A histidine, the second of an adjacent pair in a loop flanked by helices, marks the binding site on this target, a DUF190 domain-containing protein from Cyanophyceae. The binder is an antibody Fv. Every structure and every effect on binding described here is computed, not measured.

Target: MIWQQLTIYIGESDRWHHQPLYTALIELARKQGLPGATATRAIAGFGKHSTIHTTHLLELSSDLPVVVTIIDRGEAISQFLPLVREMVKDGLVTLHTVEVLHHAPTS

Starting binder: VH: QVQLQQSGAELMKPGASVKISCKATGYTFLLHSIEWVKQRPGHGLEWIGEIVIGVGIVHYNEKFKGKATFTADKSSNTAYMQLSSLTSEDSAVYYCARSNDEDPETLAYWGQGTSVTVSS VL: DIKMTQSPSSMYASLGERVTITCKASQDISKYLNWFQQKPGKSPKTLIYRSDKLEDGVPSRFSGSGSGQDYSLTISSLEYEDMGIYYCLQLYSQPPTFGSGTKLEIK

Computed backbone of the complex, before any changes:
């Protein structure tokens, strides 16, 4: 059984239908039955928006990067990924294999 | 020019179901959500929920889960809201609405409203 | 849910008077606030979005301001056509929630 980590790099101020995008991603993962999703706020960073010179300066703003991490079996990640692609327009999404050493069983 | 044309007034019996339509013209239907709002005198305005047309995702206000069901017909550019198990508390004017083009966090274009009256 | 406390519930004002209507959110809504006007028997007409941005076709005598939890709508010089009920709406968090309305009458 192959486990994968889906890592989603977005801005704290990114929005999805009346909520923060990171919240929407976590809630969608919960609704899809994934075992967990974690949002981590960066203390500094920059991305595609800062290279455009017209959006925000990540070193100086309240719009810091947020990293959403989802770890699940590869089959479950594959089913979730199309929704992530629709929701994340300007962020980076990466995928890599992980070795899970311990997990709580889900019912 | 963006227009949302809703179906006409409905007089309904308790326990029945009603389906309200919202026909969108003047824009690409798939690119915007359709949101639904209830207005009842004495209870103000309430957001019922939305349908994200392009991906088919629906969001319901928890208060209306089980009461309202959203669908859309992409071929006719029409969104629908079905209200089930009608009671007198469902008597209201129902609006559909859409954001403006600058900020998706708006209700900028409004349908004309559909009055639903549930007889006692 | 975010509670929107709107005041006053009703008011009388004279033609040409400066009118201010306020809306307080139960938490920070980061300027995701609309103002709209509704006349009897008519659908809502949105005046202001994102706290302070004027919708197309809305007279410049209307303006919005505020941040955090505290927001206001100002009519710089009241005209007869401005009679109606004014509502605020937060779109920051699901479910979006409305203020209870301010009925504006000309004396």
């Amino acid at each position: 059984m192959i486990w994968q980590q889906l890592t989603i790099y977005i801005g704290e101020s990114d929005r999805w239908h009346h909520q923060p995008l990171y919240t929407a991603l976590i809630e969608l993962a919960r609704k899809q039955g994934l075992p967990g999703a974690t949002a981590t706020r960066a203390i500094a960073g920059f991305g595609k928006h800062s290279t455009i010179h017209t959006t925000h300066l990540l070193e100086l703003s309240s719009d810091l990067p947020v990293v959403v991490t989802i770890i699940d079996r590869g089959e479950a990640i594959s089913q979730f990924l199309p929704l992530v692609r629709e929701m994340v327009k300007d962020g980076l999404v990466t995928l890599h294999t992980v070795e899970v050493l311990h997990h709580a069983p889900t019912s | 020019q963006v227009q949302l044309q809703q179906s006409g007034a409905e007089l309904m019996k308790p326990g029945a179901s009603v389906k309200i339509s919202c026909k969108a013209t003047g824009y690409t239907f798939l690119l915007h959500s359709i949101e639904w709002v209830k207005q009842r005198p004495g209870h103000g305005l309430e957001w019922i929920g939305e349908i994200v047309i392009g991906v088919g995702i629906v969001h319901y206000n928890e208060k209306f889960k089980g009461k309202a069901t959203f669908t859309a017909d992409k071929s006719s550019n029409t969104a629908y809201m079905q209200l089930s198990s009608l009671t007198s508390e469902d008597s209201a004017v129902y609006y559909c609405a859409r954001s403006n083009d600058e900020d998706p966090e708006t209700l900028a274009y409004w349908g004309q409203g559909t009055s639903v009256t549930v007889s006692s | 849910d975010i509670k929107m406390t709107q005041s006053p519930s009703s008011m009388y004002a004279s033609l040409g008077e400066r009118v201010t209507i306020t809306c307080k959110a139960s938490q920070d809504i980061s300027k995701y606030l609309n103002w709209f006007q509704q006349k009897p028997g008519k659908s809502p007409k949105t005046l202001i979005y994102r706290s302070d941005k004027l919708e197309d076709g809305v007279p410049s005598r209307f303006s919005g301001s505020g941040s955090g939890q505290d927001y206001s709508l100002t009519i710089s010089s009241l005209e007869y056509e401005d009679m109606g009920i004014y509502y605020c709406l937060q779109l920051y968090s699901q479910p979006p929630t409305f203020g209870s309305g301010t009925k504006l009458e000309i004396k």

Numbering runs sequentially along each chain. Binder residues carry VH or VL; unlabelled ones, such as that histidine, H18, are the target's. Each design is compared with the parent sequence, the best so far, which changes only when stated.

## Design 1

Does VH E105R render the binder less effective at binding the target?

Prediction: Yes, far less effective. The CDR-H3 glutamate forms a salt bridge with R15 and hydrogen-bonds to H18. Arginine yields no reliable pose, plausibly because it is longer and brings positive charge toward R15.

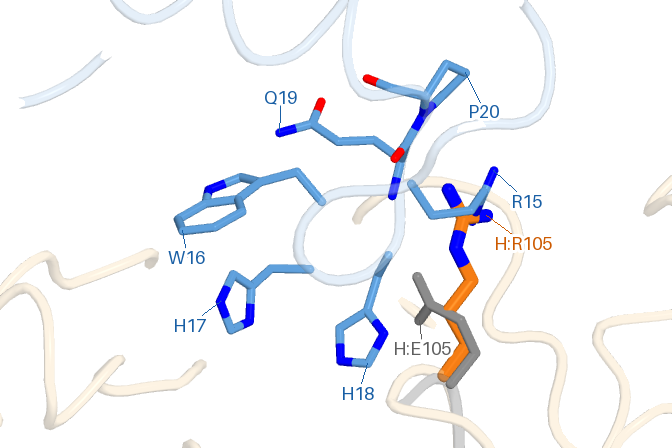
VH E105R overlaid on the parent pose beside R15 through P20, with the old side chain gray, the new orange and target residues blue. Dashes in these pictures mark polar contacts in a single prediction; the discussion ignores those that don't recur across predictions.

## Design 2

If we introduce VL P96K, should we expect the binder to improve?

Prediction: No, expect no meaningful change. The CDR-L3 proline rests against H18. With lysine the binder sits differently, placing the new charge near the similarly charged K31.

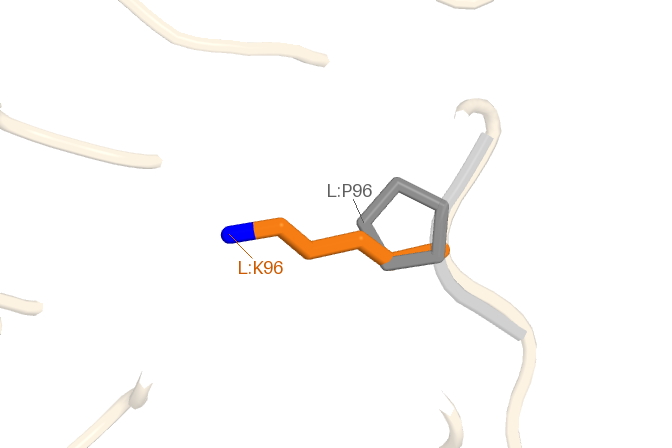
VL P96K, with the parent overlaid on the new pose and no target residue within drawing range.

## Design 3

What is the effect of VL L91F on binding?

Prediction: Negative. This CDR-L3 leucine touches H18 while its backbone hydrogen-bonds to R15. Phenylalanine leaves the pose uncertain, suggesting too little room for a ring.

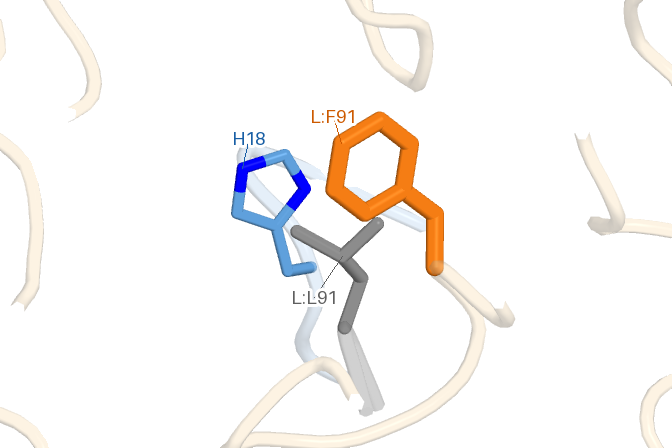
VL L91F beside H18.

## Design 4

Does VL L91Y/Y92W/Q94K weaken binding?

Prediction: Yes, greatly. These CDR-L3 positions hold R15, H17 and H18, with VL Q94 hydrogen-bonding to both histidines' backbones. No dependable pose remains. Added bulk or charge could be responsible, but the replacements cannot be judged separately.

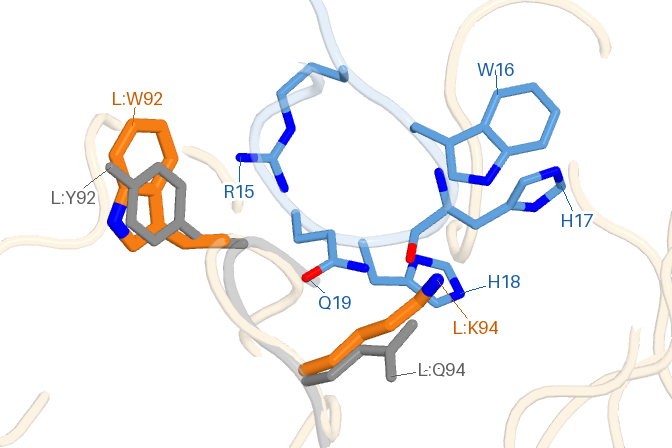
VL Q94K and Y92W overlaid on the parent pose beside R15 through Q19.

## Design 5

Should we expect VL Y32F to improve the binder?

Prediction: No, expect little change. Either CDR-L1 ring lies against R15, so the hydroxyl seems dispensable here.

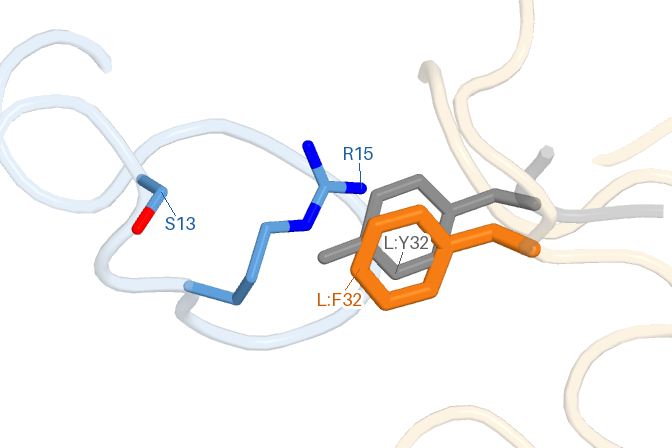
VL Y32F beside S13 and R15.

## Design 6

How does VH V52A with VL Y92D affect binding?

Prediction: Negatively. In the parent, the CDR-H2 valine contacts H17 and the tyrosine lies along R15. Both surfaces shrink and the pose becomes unreliable, although aspartate might seem a natural partner for arginine.

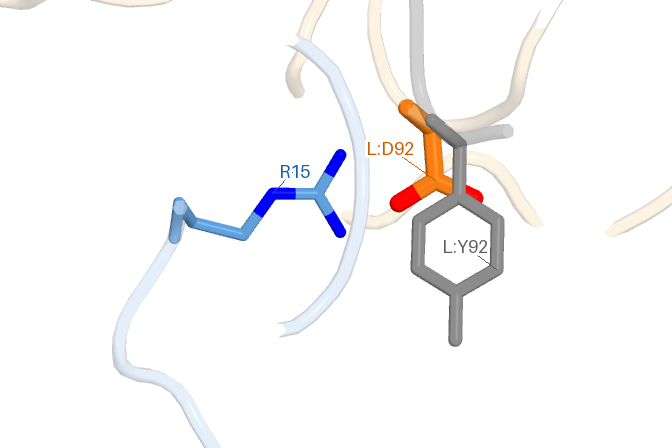
VL Y92D beside R15.

## Design 7

Does VL Y92H make the binder less effective?

Prediction: No, about equally effective. Histidine loses the side-chain packing with R15 but keeps the backbone hydrogen bond, which may matter more.

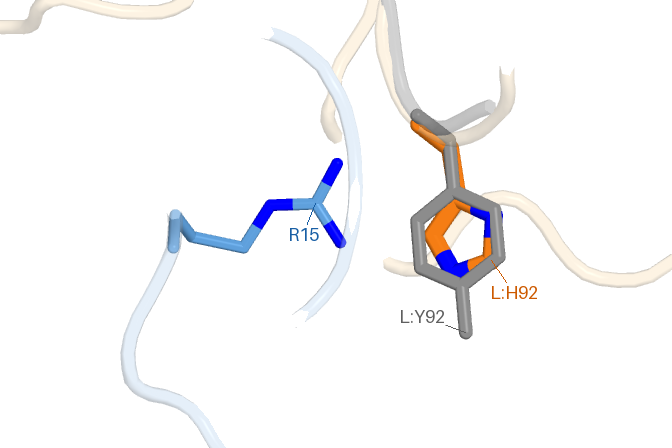
VL Y92H beside R15.

## Design 8

If we introduce VH F29L, should binding improve?

Prediction: Yes, expect a large improvement. The CDR-H1 phenylalanine has no consistent target contact. With leucine the pose shifts: it meets E86, while VH L30 settles against P82 and L83 and hydrogen-bonds through its backbone to E86. This grip on the helix apparently outweighs the losses, including VH E105's salt bridge. This becomes the parent sequence.

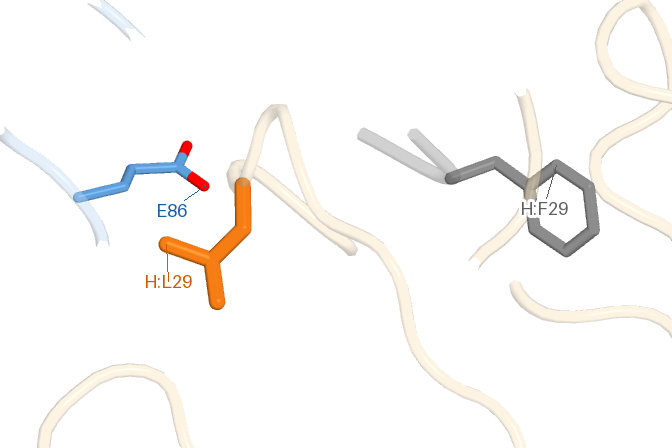
VH F29L beside E86, with the old binder overlaid on the new pose.

## Design 9

What does VH E105N do to binding?

Prediction: Positive. In the shifted pose, glutamate hydrogen-bonds to the backbone of W16, H17 and H18. Asparagine adds the backbone of R15, though it loses the H18 side chain, and VH P104 gains a backbone bond to H17. A short amide, both donor and acceptor, probably suits this loop's backbone. The replacement is kept.

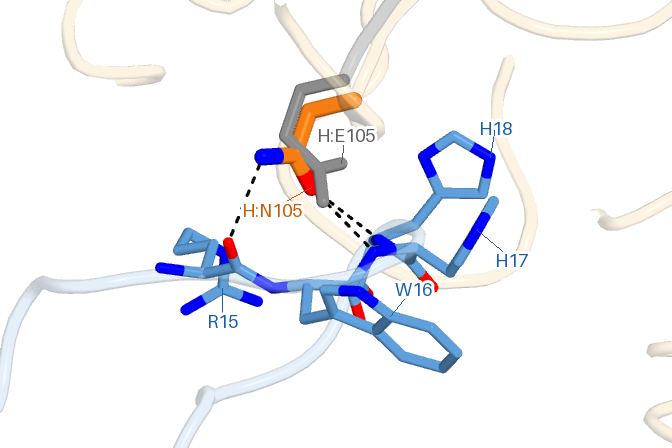
VH E105N beside R15 through H18.

## Design 10

Does VL Y92L render the binder less effective?

Prediction: No, about equally effective. Leucine preserves both the packing and the backbone bond with R15, so a ring appears unnecessary.

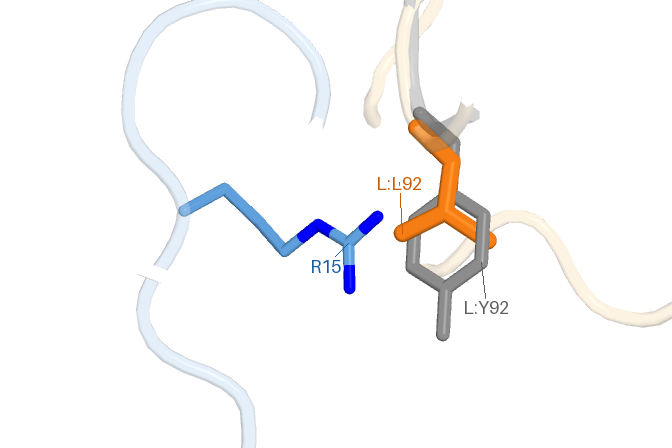
VL Y92L beside R15.

## Design 11

Should we expect improvement from VL L91I/Y92A/P96V?

Prediction: No, expect no meaningful change. Isoleucine and valine maintain their predecessors' contacts with H18, while alanine only grazes R15. New contacts from VH to H17 and H18 may compensate.

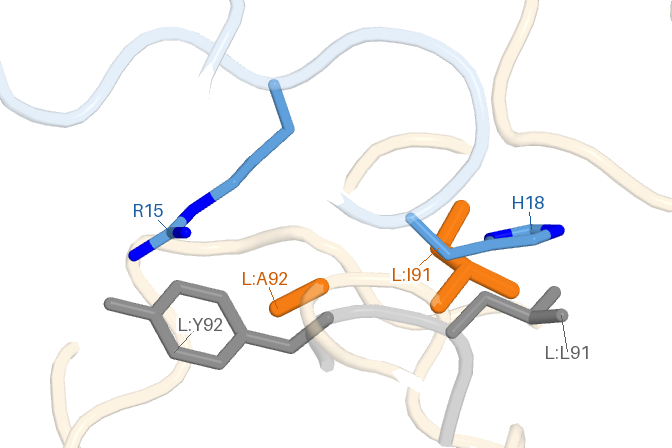
VL Y92A and L91I beside R15 and H18.

## Design 12

What is the effect of VH H32K/E50M on binding?

Prediction: Positive. Neither residue at VH 32 steadily touches the target. In CDR-H2, methionine lies against H17, which glutamate hardly reaches, and VH S33 and VH E35 gain hydrogen bonds to that histidine. A snugger fit around H17 is plausible, though neither replacement is tested alone. Both enter the parent sequence.

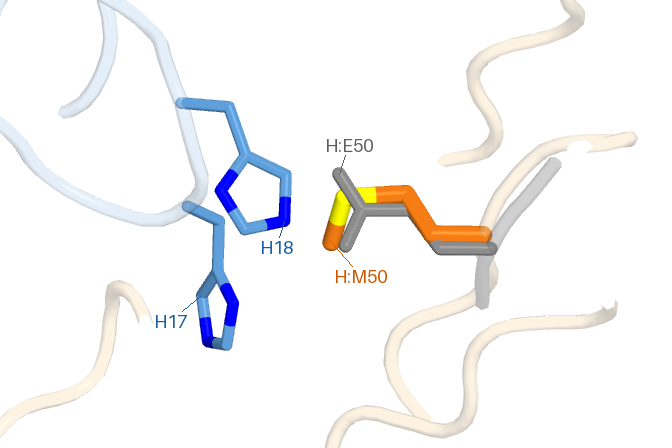
VH E50M beside H17 and H18.

## Design 13

Does VH N105Q with VL Y92S weaken binding?

Prediction: Yes. Of asparagine's hydrogen bonds to the loop backbone, glutamine retains only that to H18, and serine gives up tyrosine's packing with R15. Since other replacements at VL 92 are tolerated, the longer amide is the likelier cause.

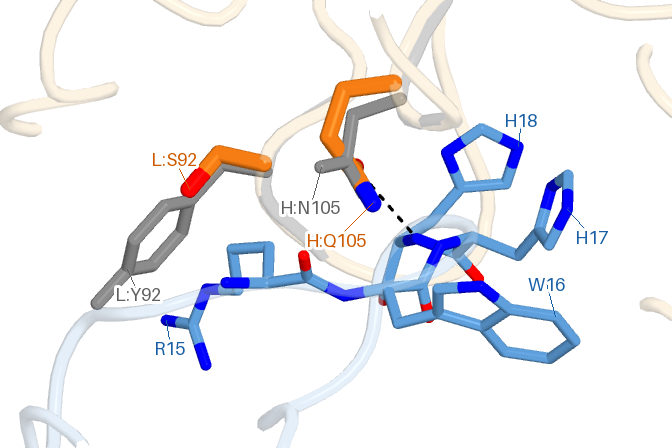
VH N105Q and VL Y92S beside R15 through H18.

## Design 14

If we introduce VH I57V/S99L with VL S93R, should the binder improve?

Prediction: No, expect a decline. Valine loosens the CDR-H2 contact with E27 and L28, and arginine, like serine, scarcely meets the target. Leucine reaches both histidines from CDR-H3, but H17 loses hydrogen bonds from VH S33, VH E35 and VH P104, perhaps through crowding.

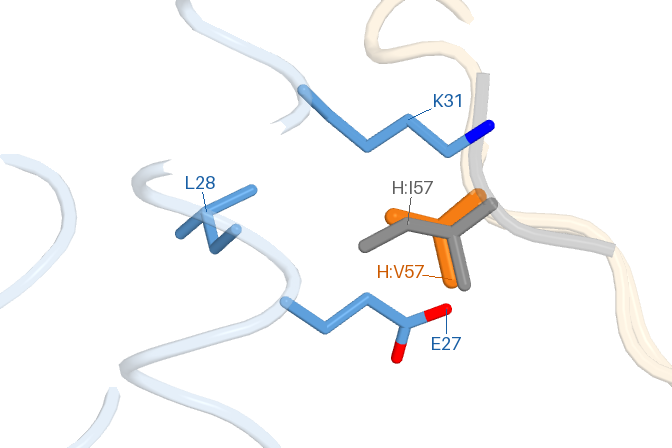
VH I57V beside E27, L28 and K31.

## Design 15

How does VH S33A/M50Y with VL L91G affect binding?

Prediction: Positively. Tyrosine keeps methionine's contact with H17 and adds a hydrogen bond to Q19. Alanine still touches H17, without serine's hydrogen bond. Glycine keeps the backbone bond to H18 and may free space, as framework residue VH W47 now meets that histidine. The credit cannot be divided, and all three are carried forward.

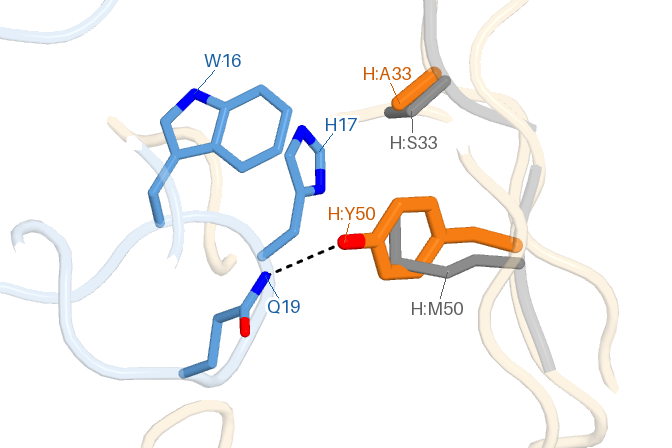
VH M50Y and S33A beside W16, H17 and Q19.

## Design 16

Does VH L29F/L31S with VL Y92F make the binder less effective?

Prediction: Yes, less effective. VH L31 nestles among W16, L28, L83 and M87; serine trades that hydrophobic contact for hydrogen bonds to H17 and E86, probably a poor exchange. VH F29 still touches E86, while VL F92 loses the side-chain hydrogen bond to R15. Any of these could contribute.

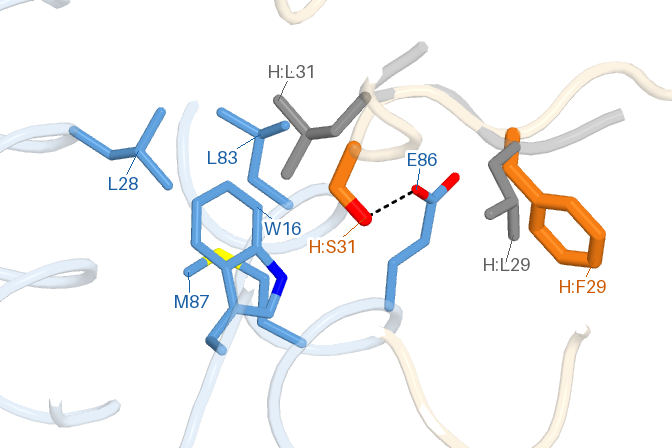
VH L31S and L29F beside W16, L28, L83, E86 and M87.

## Design 17

Should we expect VH L29D/N105Y with VL G91R to improve binding?

Prediction: No, expect a steep decline. No trustworthy pose emerges. Aspartate may repel E86, which the leucine touches, while tyrosine and arginine put bulk where small residues hydrogen-bond to the histidine loop.

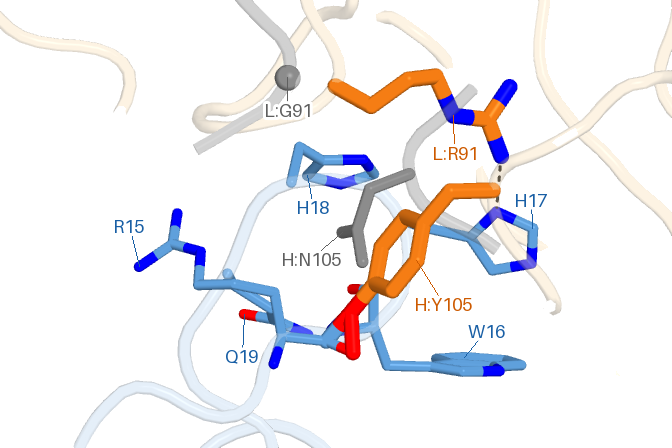
VH N105Y and VL G91R beside R15 through Q19.

## Design 18

What is the effect of VH P104E/N105R on binding?

Prediction: Strongly negative. Proline sits against W16 and H17, and asparagine bonds to the loop backbone. Neither new residue holds a steady contact, and VH L29 and VH L30 lose contacts with the helix. Long, charged side chains seem ill suited to this close fit.

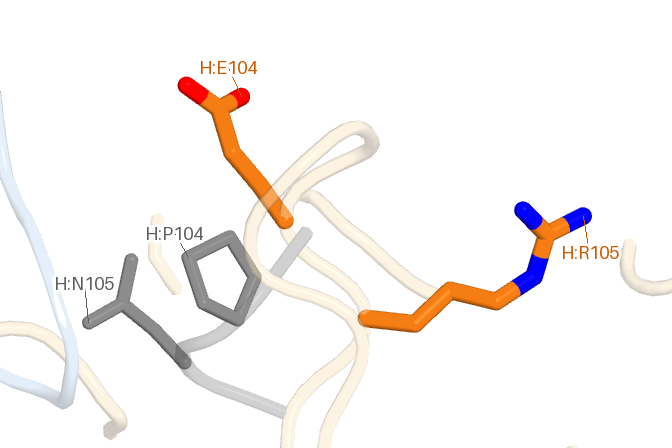
VH N105R and P104E, with the parent overlaid on the new pose and no target residue within drawing range.

## What the target wants

Design 15 is the best overall, predicted to bind far better than the start. It carries VH F29L/H32K/S33A/E50Y/E105N and VL L91G.

Its sequence: VH: QVQLQQSGAELMKPGASVKISCKATGYTLLLKAIEWVKQRPGHGLEWIGYIVIGVGIVHYNEKFKGKATFTADKSSNTAYMQLSSLTSEDSAVYYCARSNDEDPNTLAYWGQGTSVTVSS VL: DIKMTQSPSSMYASLGERVTITCKASQDISKYLNWFQQKPGKSPKTLIYRSDKLEDGVPSRFSGSGSGQDYSLTISSLEYEDMGIYYCLQGYSQPPTFGSGTKLEIK

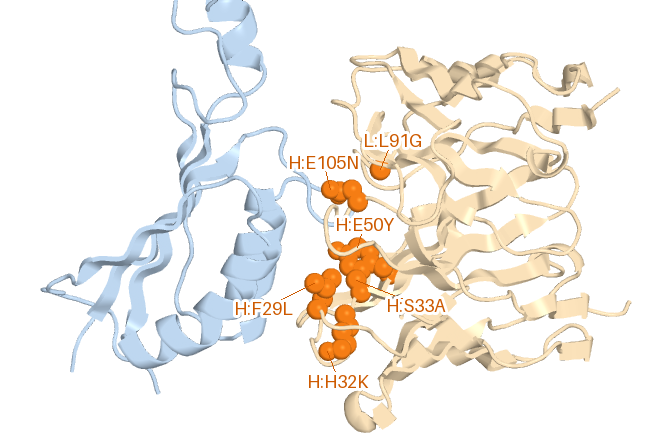
The final complex, with the target pale blue, the binder pale orange and side chains that differ from the start as orange spheres.

The predictions favor holding the loop from R15 to Q19 together with the neighboring helices. At the loop, they favor a short amide at VH 105 and proline at VH 104. VH A33 and VH Y50 flank H17, while VH E35 and VL Q94 hydrogen-bond to both histidines. Glycine or an aliphatic residue suits VL 91. VL 92 accepts tyrosine, histidine or leucine, each keeping the backbone bond to R15.

At the helices, the predictions favor leucines at VH 29, 30 and 31, covering P82, L83, E86, M87 and L28, with VH I57 against E27, L28 and K31. Among these, only VH 29 is tested alone.

They disfavor arginine at VH 105 and a bulky ring at VL 91. Less certainly, because the replacements come in combination, they also disfavor other large residues at those positions, an acid near E86 and a small polar residue at VH 31.